The target is an Smr domain-containing protein from a Planctomycetota bacterium.

Target sequence: MDEQRDPSQAGRKIDLHGLRPEQALRRLFGALQTARVRGWTEVVVITGRGWGNDTGVAVLRGVVEAWLREEQARLVGVKSFSRQSHGGALDVCLRGRGEAERT

Starting nanobody binder, numbered sequentially along the chain: QVQLVEYGGGSVQAGGYLRLSCVASGSISNILSEGWYRQAPGKERELVASIFFGSLTAYADSVKGRFTISRDNAKNTVYLQMNSLKPEDTAVYYCAASVYLGGYTTYWGQGTQVTVSS

All structures and binding effects here are computed estimates that await experimental testing.

## Design 1

Q: Is L56F, in the binder's CDR2, a gain or a loss for binding?

A: Seemingly neither; the prediction is a wash. Leucine and phenylalanine both rest against target F29, and binder Y100 picks up target V59 without evident benefit. The starting sequence remains the working design.

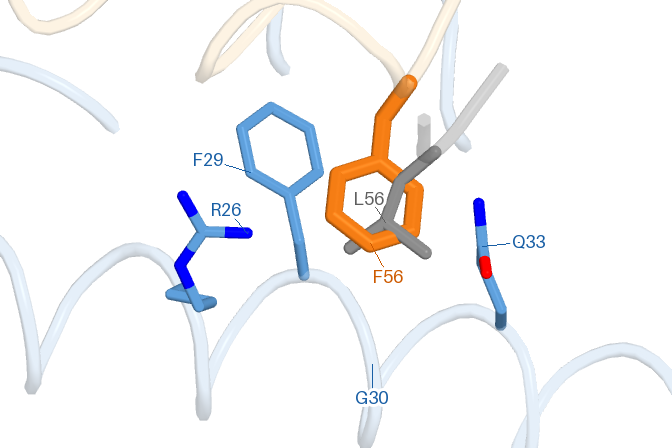
L56F near target F29 and G30, with the old side chain gray, the new one orange and target residues blue. These views use one predicted model apiece and draw its polar contacts as dashes; a bond that most other predictions lack is treated as absent in the text.

## Design 2

Q: What is your call on L32I+Y104L, in CDR1 and CDR3: keep, cut, or indifferent?

A: Indifferent; predicted binding is flat, so the pair is set aside. Binder I32 grazes target L25, as leucine does, and also E22. Binder L104 preserves tyrosine's contacts with target A66 and W67, suggesting that the ring is dispensable.

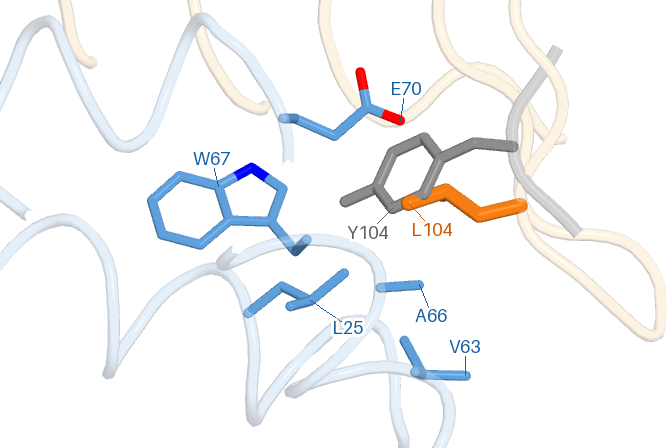
Y104L beside target A66 and W67.

## Design 3

Q: Suppose S50R is introduced into CDR2. What happens to binding?

A: It is predicted to weaken. Binder S50 lightly touches target Q72 and L75, whereas the arginine variant cannot be placed reliably. Its length or positive charge may suit this spot poorly.

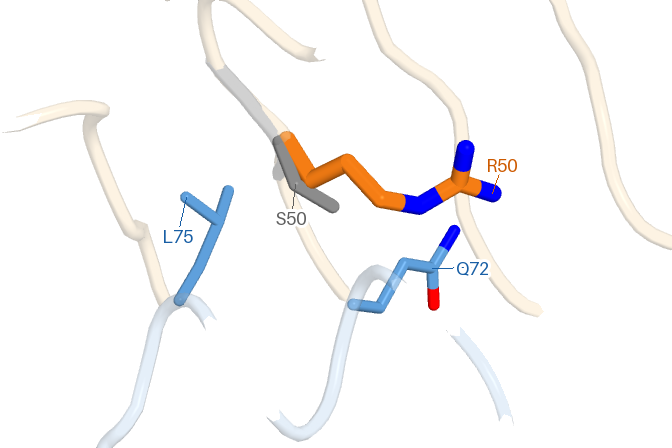
S50R overlaid on the working design's pose, near target Q72 and L75.

## Design 4

Q: Would you count L56I, in CDR2, as a gain or a loss?

A: Neither, by the prediction. Isoleucine keeps leucine's contact with target F29 and adds R26. This position seems to accept several hydrophobic shapes, and the working design retains leucine.

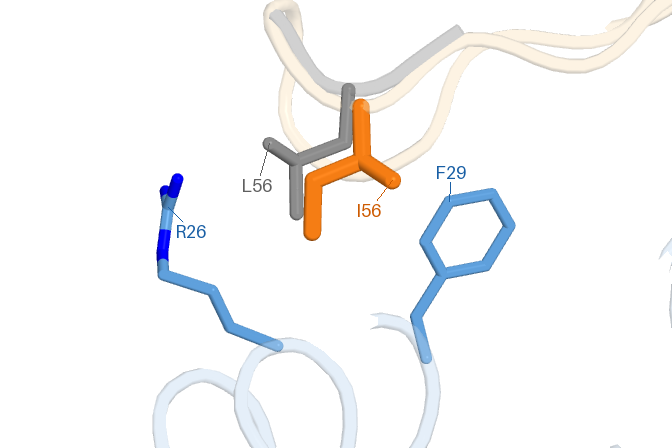
L56I near target R26 and F29, with the old binder overlaid on the new pose.

## Design 5

Q: Keep, cut, or indifferent: F52W+L56P+T57Y, all in CDR2?

A: Cut; modelled binding worsens. Beforehand, binder F52 lies against target L25, F29 and W67, binder L56 meets target F29, and binder T57 skims target F29 and Q33. The variant has no dependable pose. Larger rings may crowd the surface, or proline may distort the loop, but the effects cannot be separated.

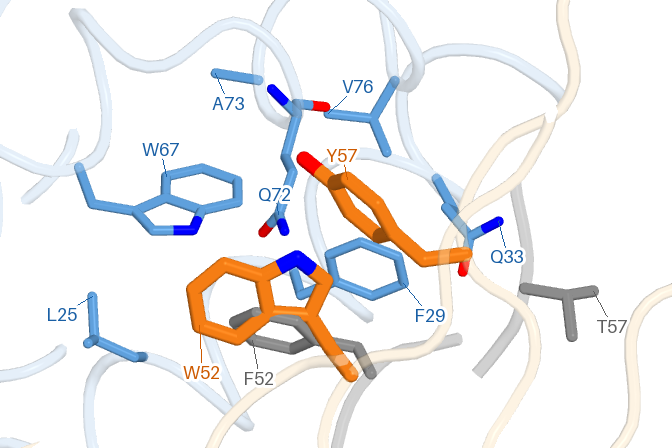
F52W+T57Y overlaid on the working design's pose, near target L25, F29, Q33 and W67.

## Design 6

Q: If the binder takes S33E+L56N+Y104R, one in each CDR, how does binding respond?

A: It probably weakens, according to the model, and its placement becomes uncertain. The substitutions put at risk binder S33's hydrogen bond to target Q72, along with the packing of binder L56 on target F29 and binder Y104 on target A66 and W67. More polar side chains may cover those hydrophobic residues poorly.

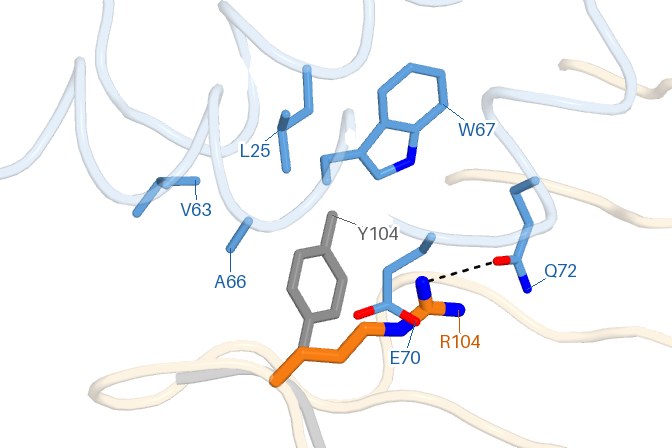
Y104R near target A66, W67 and E70.

## Design 7

Q: Is F53L+Y100S, in CDR2 and CDR3, a gain or a loss, in your view?

A: Seemingly a wash in predicted binding, so neither is adopted. Binder F53 lies against target E22, L25 and R26, while its replacement only brushes L25 and V63. Binder position 100 loses its contact with target V63.

The pose also shifts. Binder S33 switches its hydrogen bond from target Q72 to E70, binder S50 gains a backbone hydrogen bond with target Q72, and binder Y37 meets target E71. These contacts may offset the lost packing.

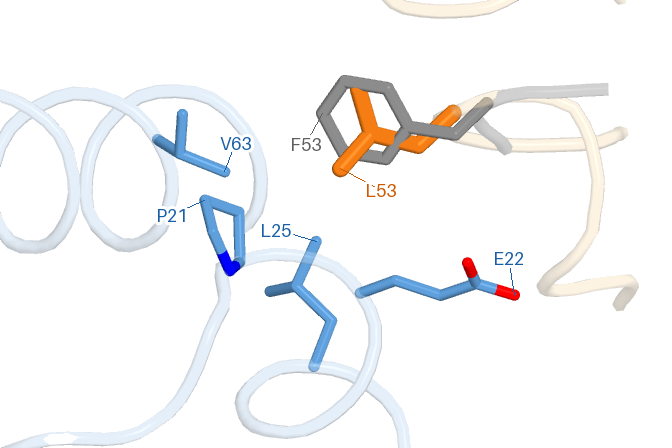
F53L near target L25 and V63, with the old binder overlaid on the new pose.

## Design 8

Q: Make a call on S33R+F53G, in CDR1 and CDR2: keep, cut, or indifferent?

A: Cut; predicted binding worsens greatly, and no trustworthy pose emerges. Arginine may not fit where binder S33 hydrogen-bonds to target Q72, and glycine removes the ring that covers target E22, L25 and R26. Either or both could be responsible.

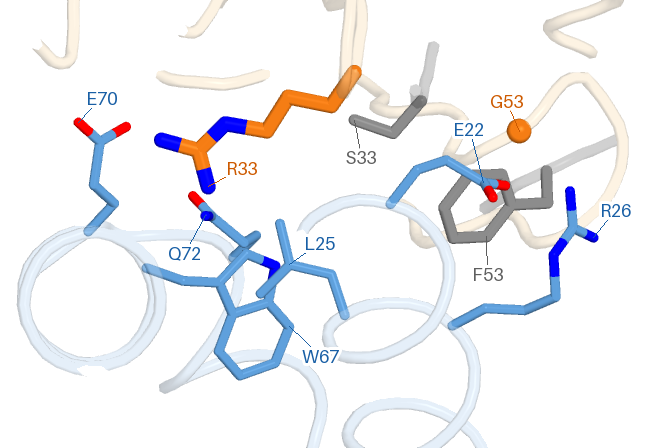
S33R+F53G with target E22, L25, R26 and Q72.

## Design 9

Q: Suppose CDR2 receives S50K. What becomes of binding?

A: It is expected to weaken. Serine's light contact with target Q72 and L75 gives way to an unresolved pose. Lysine and arginine fare alike, suggesting that binder position 50 disfavors long, positive side chains.

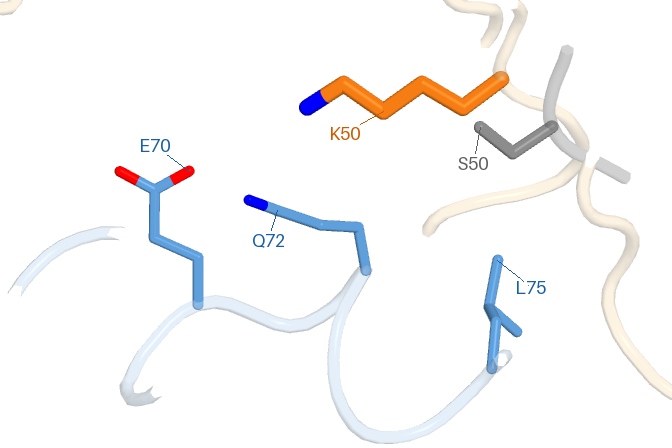
S50K near target E70, Q72 and L75.

## Design 10

Q: Does T57S, in CDR2, bring a gain or a loss?

A: Seemingly neither, as computed, and threonine stays. It only skims target F29 and Q33, and serine still skims F29, so the methyl group appears to matter little.

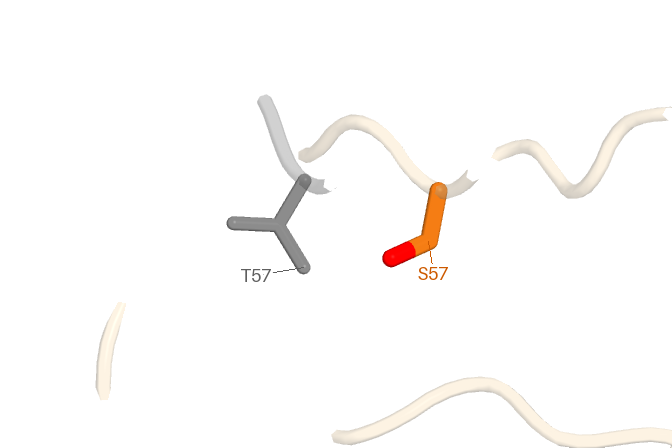
T57S, with no target residue close enough to be drawn.

## Design 11

Q: How would you call L32V+S33R+F53M, across CDR1 and CDR2: keep, cut, or indifferent?

A: Cut; computed binding is far worse. The original binder residues respectively graze target L25, hydrogen-bond to Q72, and cover E22, L25 and R26. The new contacts cannot be assigned reliably. S33R is shared with Design 8, which makes it a suspect, though neither design isolates it.

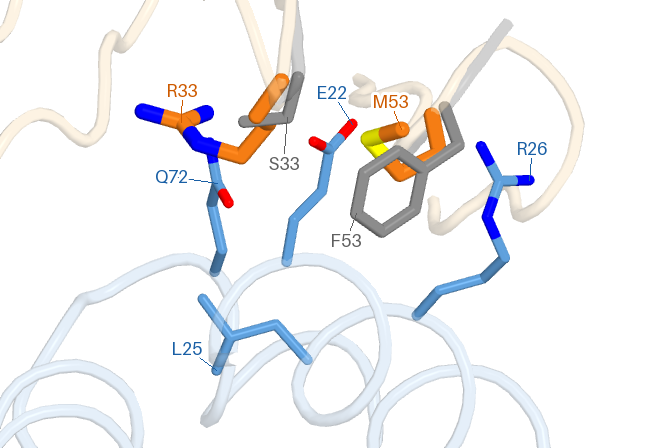
S33R+F53M overlaid on the working design's pose, near target E22, L25, R26 and Q72.

## Design 12

Q: Imagine L32F+Y100W in CDR1 and CDR3. What happens to binding?

A: Little change is predicted, and the working design stands. Binder F32 turns a glancing contact with target L25 into packing against L25 and W67. Binder W100 keeps target V63 and adds P21 and V59. The contacts do not explain why this broader coverage brings no benefit.

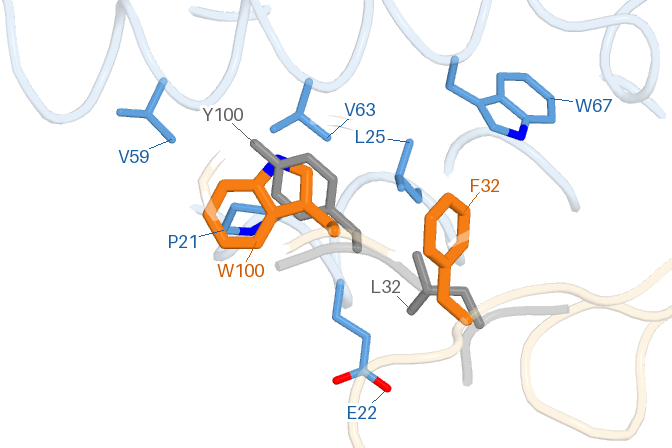
L32F+Y100W with target P21, L25, V59, V63 and W67.

## Design 13

Q: Would you judge S50D, in CDR2, a gain or a loss?

A: Seemingly a gain in predicted binding, and S50D enters the working design. Where serine only brushes target Q72 and L75, aspartate settles against Q72. Given the losses with arginine and lysine, a short, negative side chain appears to suit this polar spot, although size and charge are not tested separately.

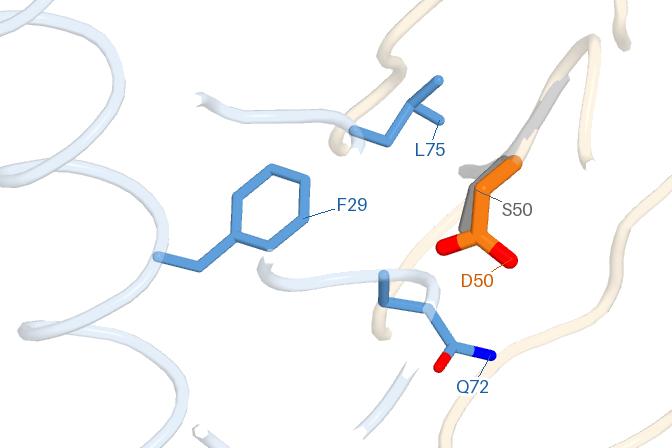
S50D beside target F29, Q72 and L75.

## Design 14

Q: Keep, cut, or indifferent: S55D+Y104E, in CDR2 and CDR3?

A: Cut; predicted binding falls sharply. In the working design, binder S55 sits at the edge of target R26, and binder Y104 rests on target W67 and E70. The variant finds no convincing pose. Glutamate may sacrifice hydrophobic contact and repel target E70, though S55D could also contribute.

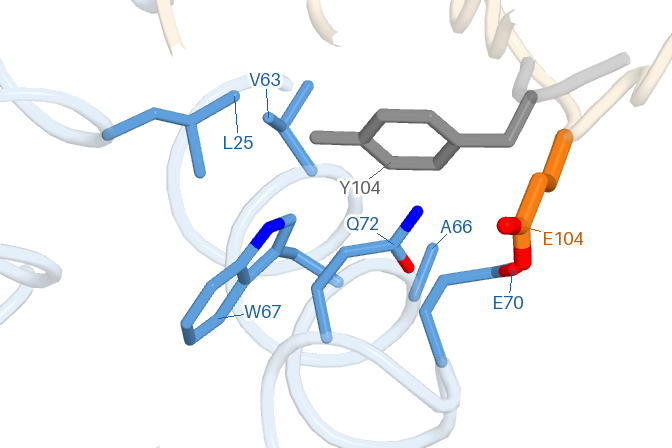
Y104E overlaid on the working design's pose, near target W67 and E70.

## Design 15

Q: Suppose L32I+Y104L is now added alongside D50. What happens to binding?

A: It is predicted to improve, and both substitutions join the working design. Binder I32 extends a light contact with target L25 to E22. Binder L104 sits against target A66 and W67, where tyrosine meets W67 and E70, and binder Y100 gains target E22. The same pair is neutral in Design 2, so its value appears to depend on S50D, for reasons the contacts leave unclear.

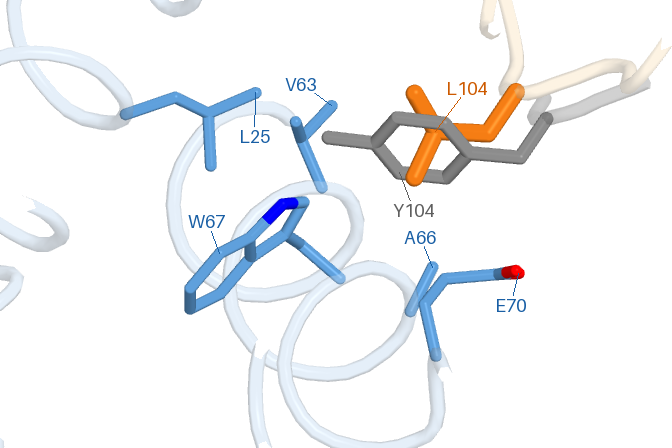
Y104L with target A66, W67 and E70.

## Design 16

Q: Is F52N+L56F+S98L, across CDR2 and CDR3, a gain or a loss?

A: A gain, the model suggests, and all three enter the working design. Binder F52 lies against target L25, R26, F29 and W67; asparagine keeps F29 and hydrogen-bonds to the R26 backbone. Binder F56 extends leucine's coverage of target F29 to G30. Binder L98 trades serine's hydrogen bond to target Q72 for faint contacts with W67, E70 and Q72.

Elsewhere, binder D50 gains packing against target Q72, while binder F53 and S55 lose hydrogen bonds to target R26. The new hydrogen bond and packing may outweigh the losses, but no single substitution can take the credit.

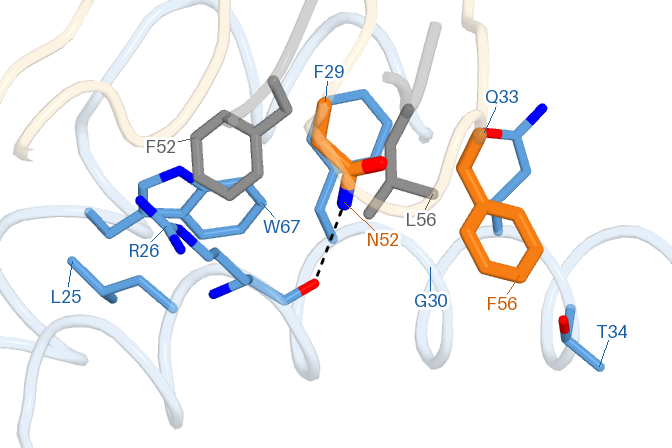
F52N+L56F near target R26, F29 and G30.

## Design 17

Q: What is your call on I31F+S33H, in CDR1: keep, cut, or indifferent?

A: Indifferent; modelled binding is flat, and neither is carried forward. Binder position 31 keeps its backbone hydrogen bond with target R26. Binder S33 now only grazes target Q72, whereas histidine nestles against F29, W67 and Q72 and hydrogen-bonds to W67. Why these added contacts do not help is unclear.

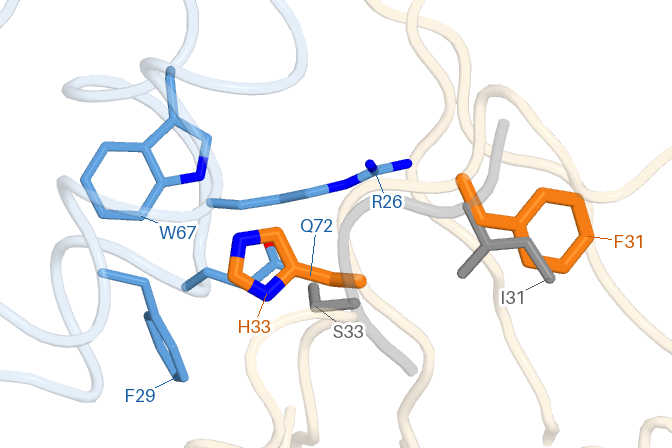
I31F+S33H with target R26, F29, W67 and Q72.

## What the predictions favor

Design 16 is the best overall, with far better predicted binding than the start and a confidently modelled interface. It carries L32I+S50D+F52N+L56F+S98L+Y104L.

Final sequence: QVQLVEYGGGSVQAGGYLRLSCVASGSISNIISEGWYRQAPGKERELVADINFGSFTAYADSVKGRFTISRDNAKNTVYLQMNSLKPEDTAVYYCAALVYLGGLTTYWGQGTQVTVSS

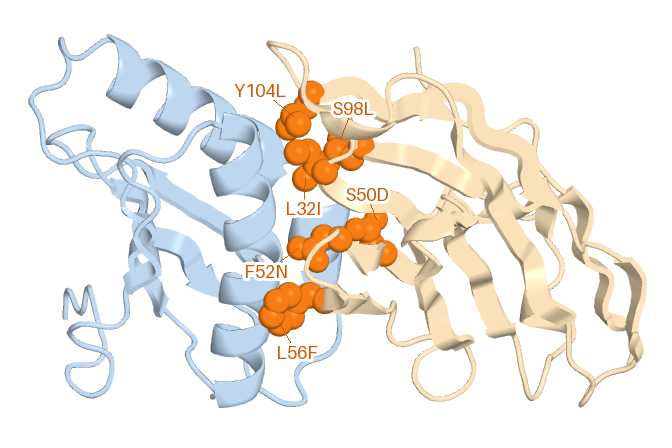
The final complex, with the target pale blue, the binder pale orange and side chains that differ from the start as orange spheres.

The predictions favor hydrophobic cover over the target's helices. Binder I32, F53 and F56 together cover target E22, L25, R26, F29 and G30. Binder Y100 meets target P21, E22 and V63, and binder L104 meets target A66 and W67. The unchanged binder residues Y37, L47 and A58 cover the patch formed by target E71, Q72 and L75.

Short polar side chains complement this packing: aspartate at binder position 50 beside target Q72 and, together with F56 and L98, asparagine at 52 for the target's R26 backbone. Backbone hydrogen bonds also link binder S29 and I31 to target R26, and binder T57 to target Q33.

The predictions disfavor lysine or arginine at binder position 50. With less certainty, because the evidence comes from combinations, they disfavor arginine or glutamate at 33 and 104, and larger rings at 52 and 57 combined with proline at 56. Extra contact alone does not ensure better predicted binding, and a neutral substitution can be worth retesting once another position changes.